Antibody Fv variants against a Bacillaceae serine aminopeptidase S33 domain-containing protein

Target (residues written without a prefix): MHIRPAKELFLKGNDKGILLLHSYTSHTRDMKKLAEYLNKQIDCTCYVPLFNGHGEQSESLLTTTIHDWWKDVQEAYDFLQTQGVKKISVIGLSVGGIFTLKLAQEKPIDRLIVMSVPKDRTP

Starting Fv (heavy chain H:, light chain L:, each numbered sequentially): VH: QVQLQETGGGLVQPGGSMKISCVTSGFTFSYYYSSWVRQSPGKGLEWVAEIATPRRGRTTYYAPSVKGRFTVSRDDSQNMVYLQMNNLRAEDTGIYYCAQASGFTDAMDYWGQGTTVTVSS VL: DIVLTQTPLTLPVSPGQRATISCRASQSIANELKNVLNWYQQKPGQPPKLLVHAASQLESGVPARFSGSGSGTDFTLTIHPVEPEDFATYYCQQAFADPFTFGGGTKLEIK

Predicted starting complex, target first:
Amino acid sequence: MHIRPAKELFLKGNDKGILLLHSYTSHTRDMKKLAEYLNKQIDCTCYVPLFNGHGEQSESLLTTTIHDWWKDVQEAYDFLQTQGVKKISVIGLSVGGIFTLKLAQEKPIDRLIVMSVPKDRTP
Amino acid sequence: QVQLQETGGGLVQPGGSMKISCVTSGFTFSYYYSSWVRQSPGKGLEWVAEIATPRRGRTTYYAPSVKGRFTVSRDDSQNMVYLQMNNLRAEDTGIYYCAQASGFTDAMDYWGQGTTVTVSS
Amino acid sequence: DIVLTQTPLTLPVSPGQRATISCRASQSIANELKNVLNWYQQKPGQPPKLLVHAASQLESGVPARFSGSGSGTDFTLTIHPVEPEDFATYYCQQAFADPFTFGGGTKLEIK
């Protein structure tokens, strides 16, 4: 049985971009609902990428998955930039919050919100 | 307003080939997965094929019954999706709908009116 | 392939009454997202129309008399009260695993 990955969400709005990053254990539906709310309320352009796994997984699954997810985050930011937005803000939940902080070190971000970030990480 | 229209159906002999098309408008086509779903007369619905967005590499998916015989493709500059059908069989007869899936619902949000493909001697 | 079995095949009902349509999956179609069972309505000569996604989420513009419920393998579409425009064929559909599959349909008929 080949389980199909869930799909990403893009909602076109004005020139203010919001990237919404969910976690592995994911409330992807909650992020999609939040994106819809923001798009309706303030007409922002919203993107909810999904983090894909790759093929058959091994004992190194978590490390490999995190690397692929980071690449997905970078590509999602770049995608949103191509949509004519002038400013990008980022909202991240749990692991998505960690990626939000990492992305802020590498890319221009207008505002950021991080939620439920794990506290046992090493700086 | 969202519009989808399938074209290119008709009568074809077993073993023959046919290409059907779907033109779309009223939404940002490149952000949607496109599926072909067929419906046999007096039978239910059968998912046939799907093609992912350009951002997802236009990855293709096929039902086992058509894999190797059908090819789905898309032209995002023209807002079109295609289904090339080769080595057609009687069981391929039906109404072919193009359907579009967004990430919000994970379901087929928009459907065309369908085009009829009849495979018969 | 995941087989979706709908019951009944034909459901005679009078306007104003409750209609209950069942969809059973041959294996669990739940995942962490729980967004894999959809319901469509089809009237003669028309394409299917999405009514419910993710088992229970009504599409915009769908009347509140429609409701979806269930999880795992057992799903239900309920119409209460049935209105004259609701006489149609209803299909469940899973998008959990390849290939995507539809149920065989339930024809809601005037009694």

All structures and binding outcomes here are computed predictions, with no measurements behind them.

The first variant is H:G103R in CDR-H3, where the glycine only grazes target E8. Predicted affinity is higher, and this becomes the reference. The arginine forms salt bridges with E8, D72 and E75, so a long cationic side chain probably suits this acidic patch. The pose also shifts, making the gain hard to localize: L:K34 and L:Q57 pick up hydrogen bonds to the target backbone, while two contacts with K7 disappear.

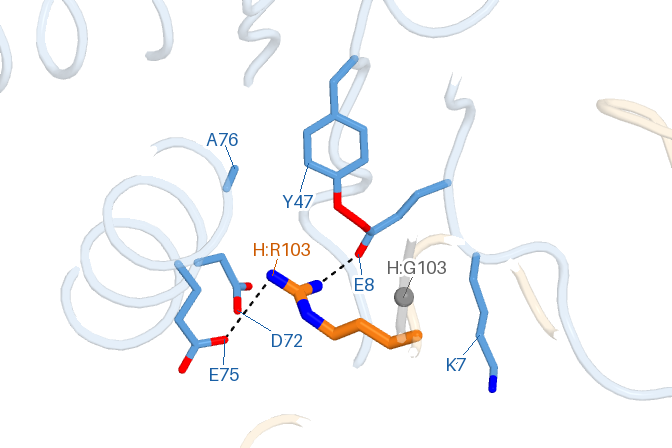
H:G103R near E8, D72 and E75, with the earlier binder overlaid on the new pose, the old side chain gray, the new one orange and target residues blue. Each close-up shows one of several predicted models, with close polar atoms joined by dashes; the description keeps to bonds found in a majority of the models.

L:D98N alters a CDR-L3 aspartate that packs against R4, forms a salt bridge with it and shares a backbone hydrogen bond with target H2. Predicted affinity is about the same, so the reference stays. Asparagine keeps the packing and backbone bond, which suggests the charge is dispensable.

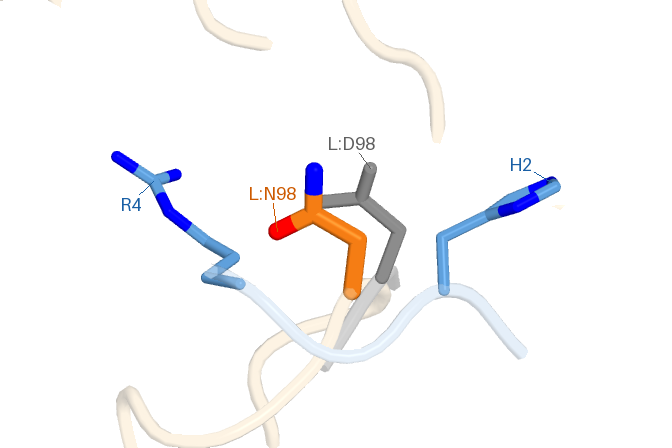
L:D98N with target H2 and R4.

In the same loop, L:F96Y replaces a phenylalanine that rests on I3 and bonds backbone to backbone with R4. The variant is about as likely to bind, by the model, and is not kept. Both contacts survive, and the added hydroxyl seems to contribute nothing.

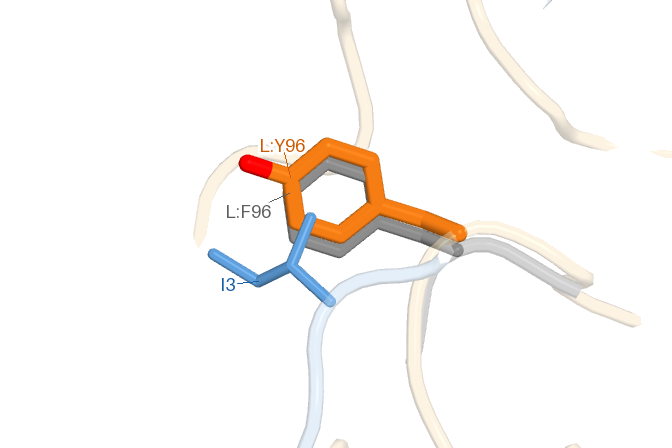
L:F96Y beside target I3.

L:D98T returns to the aspartate contacting target H2 and R4. Again predicted affinity hardly moves, and the reference stands. Threonine gives up both the salt bridge and the packing on R4, retaining just the bond to H2. Taken with the asparagine result, this suggests the position works mainly through its backbone.

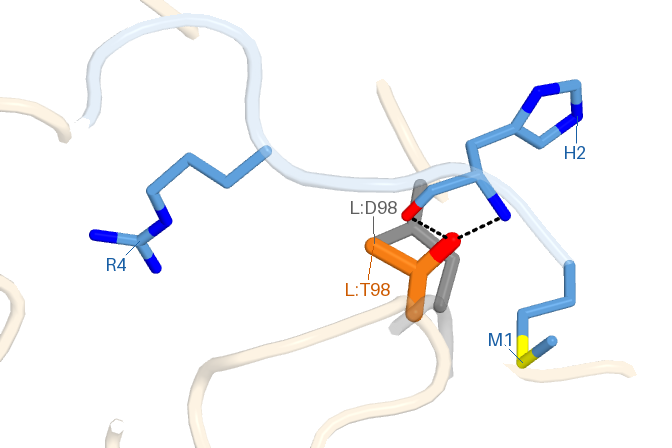
L:D98T with target M1, H2 and R4.

Next comes H:Y31N + L:F100I. The CDR-H1 tyrosine lies against E75 and hydrogen-bonds to D78, while the CDR-L3 phenylalanine packs on R4. Predicted stability is essentially unchanged, and neither is adopted. Isoleucine still meets R4, but asparagine has no lasting target contact. A new hydrogen bond between the L:A95 backbone and R4 may offset that loss, though the two substitutions cannot be separated.

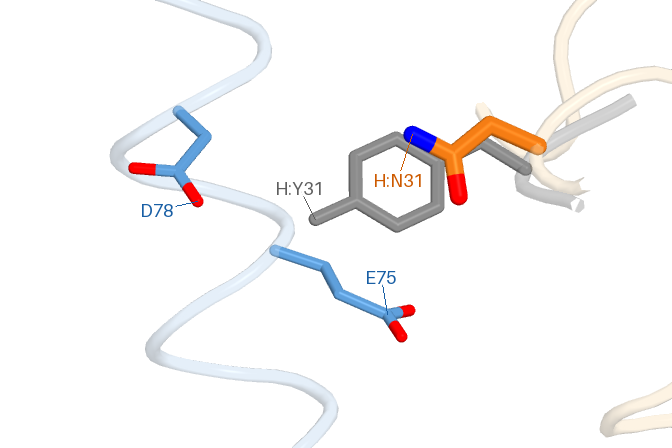
H:Y31N near target E75 and D78.

L:A95I enlarges a CDR-L3 alanine that just brushes R4. It is predicted to stabilize the complex and joins the reference. Isoleucine makes hardly any contact either, but L:L33 now reaches target L50 and L:D98 packs against target H2. The benefit is probably indirect, with the branched side chain helping to position the light-chain loops.

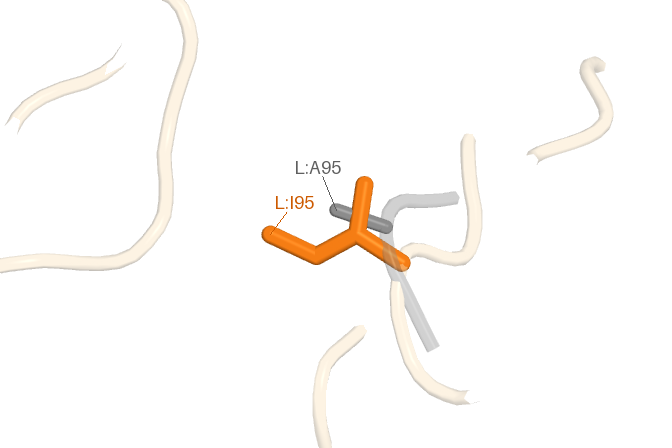
L:A95I, with no target residue close enough to be drawn.

L:A97S adds a hydroxyl to the CDR-L3 alanine nestled against M1 and I3. This variant is far less likely to bind, by the model, and is dropped. Serine loses both contacts and only skims target H2; farther away, the H:R55 salt bridge to D68 and the H:R56 bridge to D72 break. A polar group seems poorly suited to these two hydrophobic neighbors, and the disturbance appears to spread.

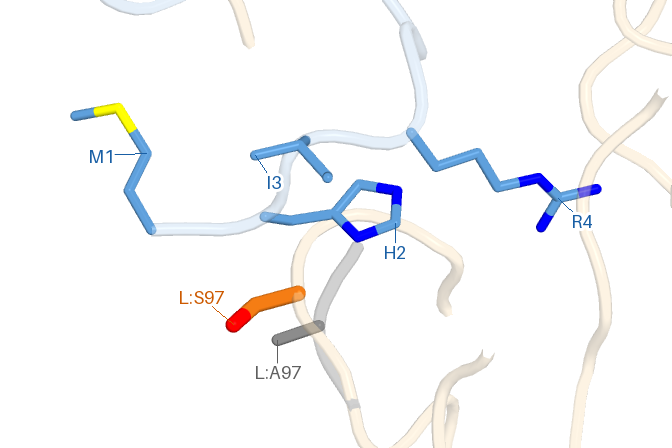
L:A97S among target M1, H2, I3 and R4.

L:E32S + L:L33F changes CDR-L1, where the glutamate touches A6 and the leucine contacts E8, T28, K32 and L50 of the target. Predicted affinity is lower, so the reference keeps both originals. Serine scarcely reaches K32, and phenylalanine holds only T28 and K32. The shortened side chain, a poorly fitting ring or both could be responsible.

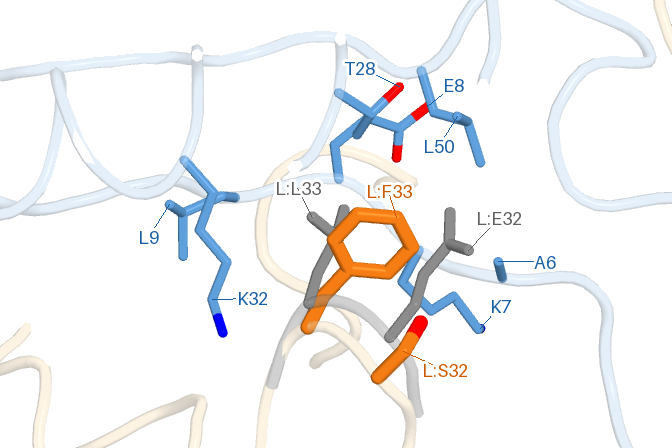
L:E32S + L:L33F near target A6, E8, T28, K32 and L50.

H:R55T + L:F96L combines a CDR-H2 substitution with another at the phenylalanine on I3. The arginine forms salt bridges with D68, D72 and E75, hydrogen-bonds to the D68 backbone and packs along K71 and E75. The pair is predicted to destabilize the complex and is set aside. Leucine preserves the phenylalanine's contacts, whereas threonine is left with a backbone hydrogen bond to N52. Losing the arginine's hold on the acidic helix is the likelier cause, although it is not tested alone.

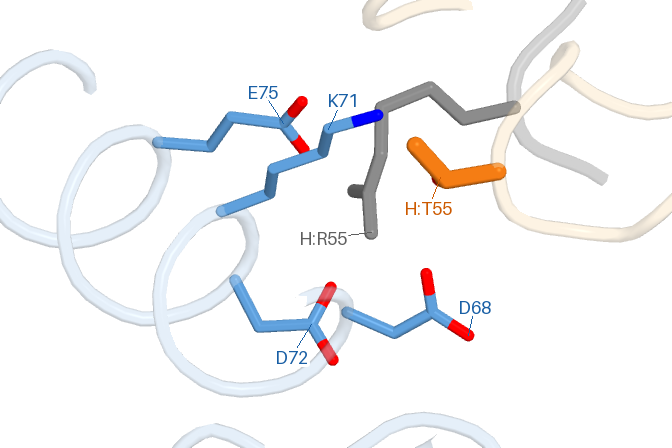
H:R55T with target D68, K71, D72 and E75.

L:H53Y + L:F96S replaces a framework histidine that lightly touches F10, along with the same phenylalanine on I3. Predicted affinity is far lower, and the pair is discarded. The model finds no convincing placement for this variant, so there are no reliable contacts to interpret. Removing hydrophobic cover from I3 and adding bulk near F10 are both plausible causes.

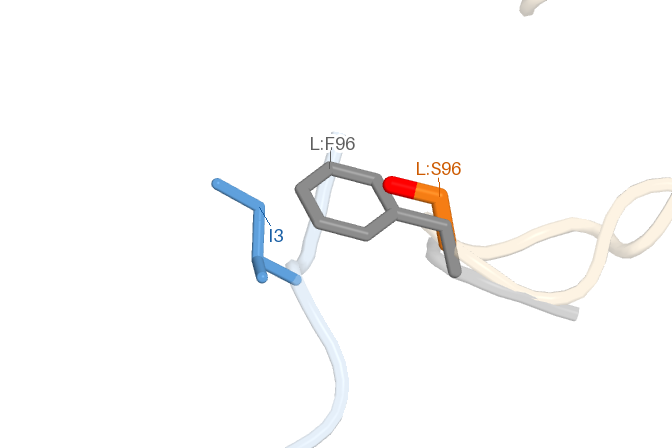
L:F96S beside target I3, with the variant overlaid on the reference pose.

L:H53W changes only that histidine at the edge of F10. The variant is less likely to bind, by the model, so histidine stays. Tryptophan does pack on F10, but L:L33 leaves target L50 and L:Q57 loses its hydrogen bond to the K12 backbone. The larger ring may gain its own contact by displacing its neighbors.

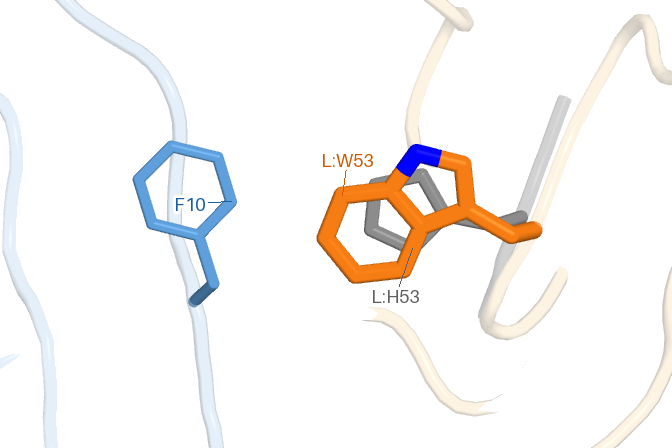
L:H53W beside target F10.

L:Q27I swaps a CDR-L1 glutamine that lies against M1. It is predicted to destabilize the complex and is not carried forward. Isoleucine still touches M1, so the local contacts do not explain the result. L:L33 slips off target E8 and L50, hinting that the branched residue changes how the loop sits.

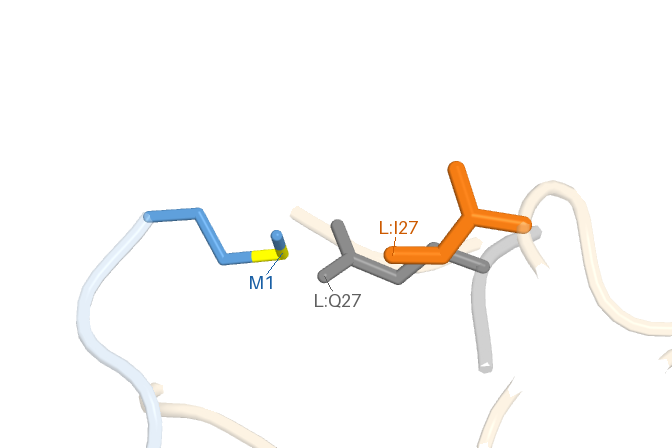
L:Q27I beside target M1.

In H:F104P + L:A30G, the CDR-H3 phenylalanine starts out against Y47, E75 and F79, while the CDR-L1 alanine has no steady target contact. Predicted affinity is higher, and both enter the reference. Proline packs on the aromatic trio F10, Y47 and F79; glycine makes no steady contact. L:E32 gains a salt bridge to R29 and H:Y31 engages D78, while H:R103 loses its bridges to D72 and E75 and H:R55 its bridge to D68. Proline's compact ring may fit the aromatics well, or glycine may let CDR-L1 settle differently, but neither is isolated.

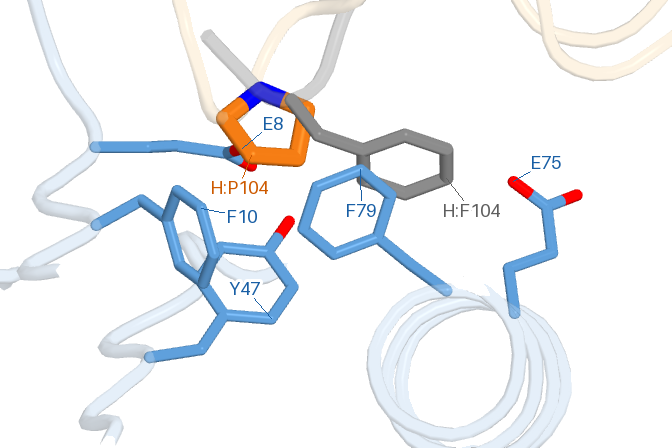
H:F104P with target F10, Y47, E75 and F79.

H:Y31K replaces the tyrosine that now packs on E75 and D78 and hydrogen-bonds to the latter. The variant is predicted to destabilize the complex severely, so tyrosine stays. Despite its acidic neighbors, lysine forms no salt bridge and merely packs on E75; H:P104 also loses F10. Since asparagine was tolerated in an earlier, paired variant, the cost may be specific to lysine or to this reference.

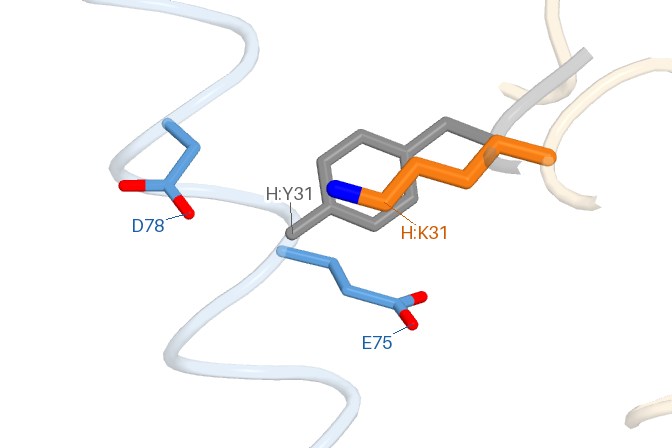
H:Y31K near target E75 and D78.

The best design carries H:G103R + H:F104P + L:A30G + L:A95I. It is far more likely to bind than the start, by the model, and its interface is predicted with moderate confidence.

Final Fv: VH: QVQLQETGGGLVQPGGSMKISCVTSGFTFSYYYSSWVRQSPGKGLEWVAEIATPRRGRTTYYAPSVKGRFTVSRDDSQNMVYLQMNNLRAEDTGIYYCAQASRPTDAMDYWGQGTTVTVSS VL: DIVLTQTPLTLPVSPGQRATISCRASQSIGNELKNVLNWYQQKPGQPPKLLVHAASQLESGVPARFSGSGSGTDFTLTIHPVEPEDFATYYCQQIFADPFTFGGGTKLEIK

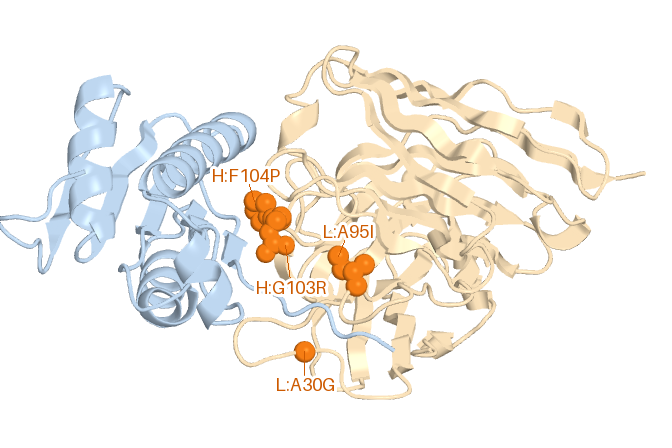
The final complex, with the target pale blue, the binder pale orange and side chains that differ from the start as orange spheres.

At the target's N-terminus, the predictions favor backbone pairing with H2 and R4 and nonpolar cover for M1 and I3: small alanine at L:97 and an aromatic ring at L:96. L:98 tolerates losing its charge, and isoleucine at L:95 appears to help indirectly. They also favor arginine at H:55 against D72 and E75, arginine at H:103 beside E8, and tyrosine at H:31 against E75 and D78. Proline at H:104 on F10, Y47 and F79 is favored together with glycine at L:30, while L:E32 and L:L33 are best kept for the surface around R29, K32 and E8.

The predictions argue against serine at L:97, lysine at H:31, tryptophan at L:53 and isoleucine at L:27, and, less specifically, against the paired changes that remove H:R55 or put serine at L:96. A nearby opposite charge or an extra contact is not enough on this target, where the favored designs seem to depend on several loops fitting at once.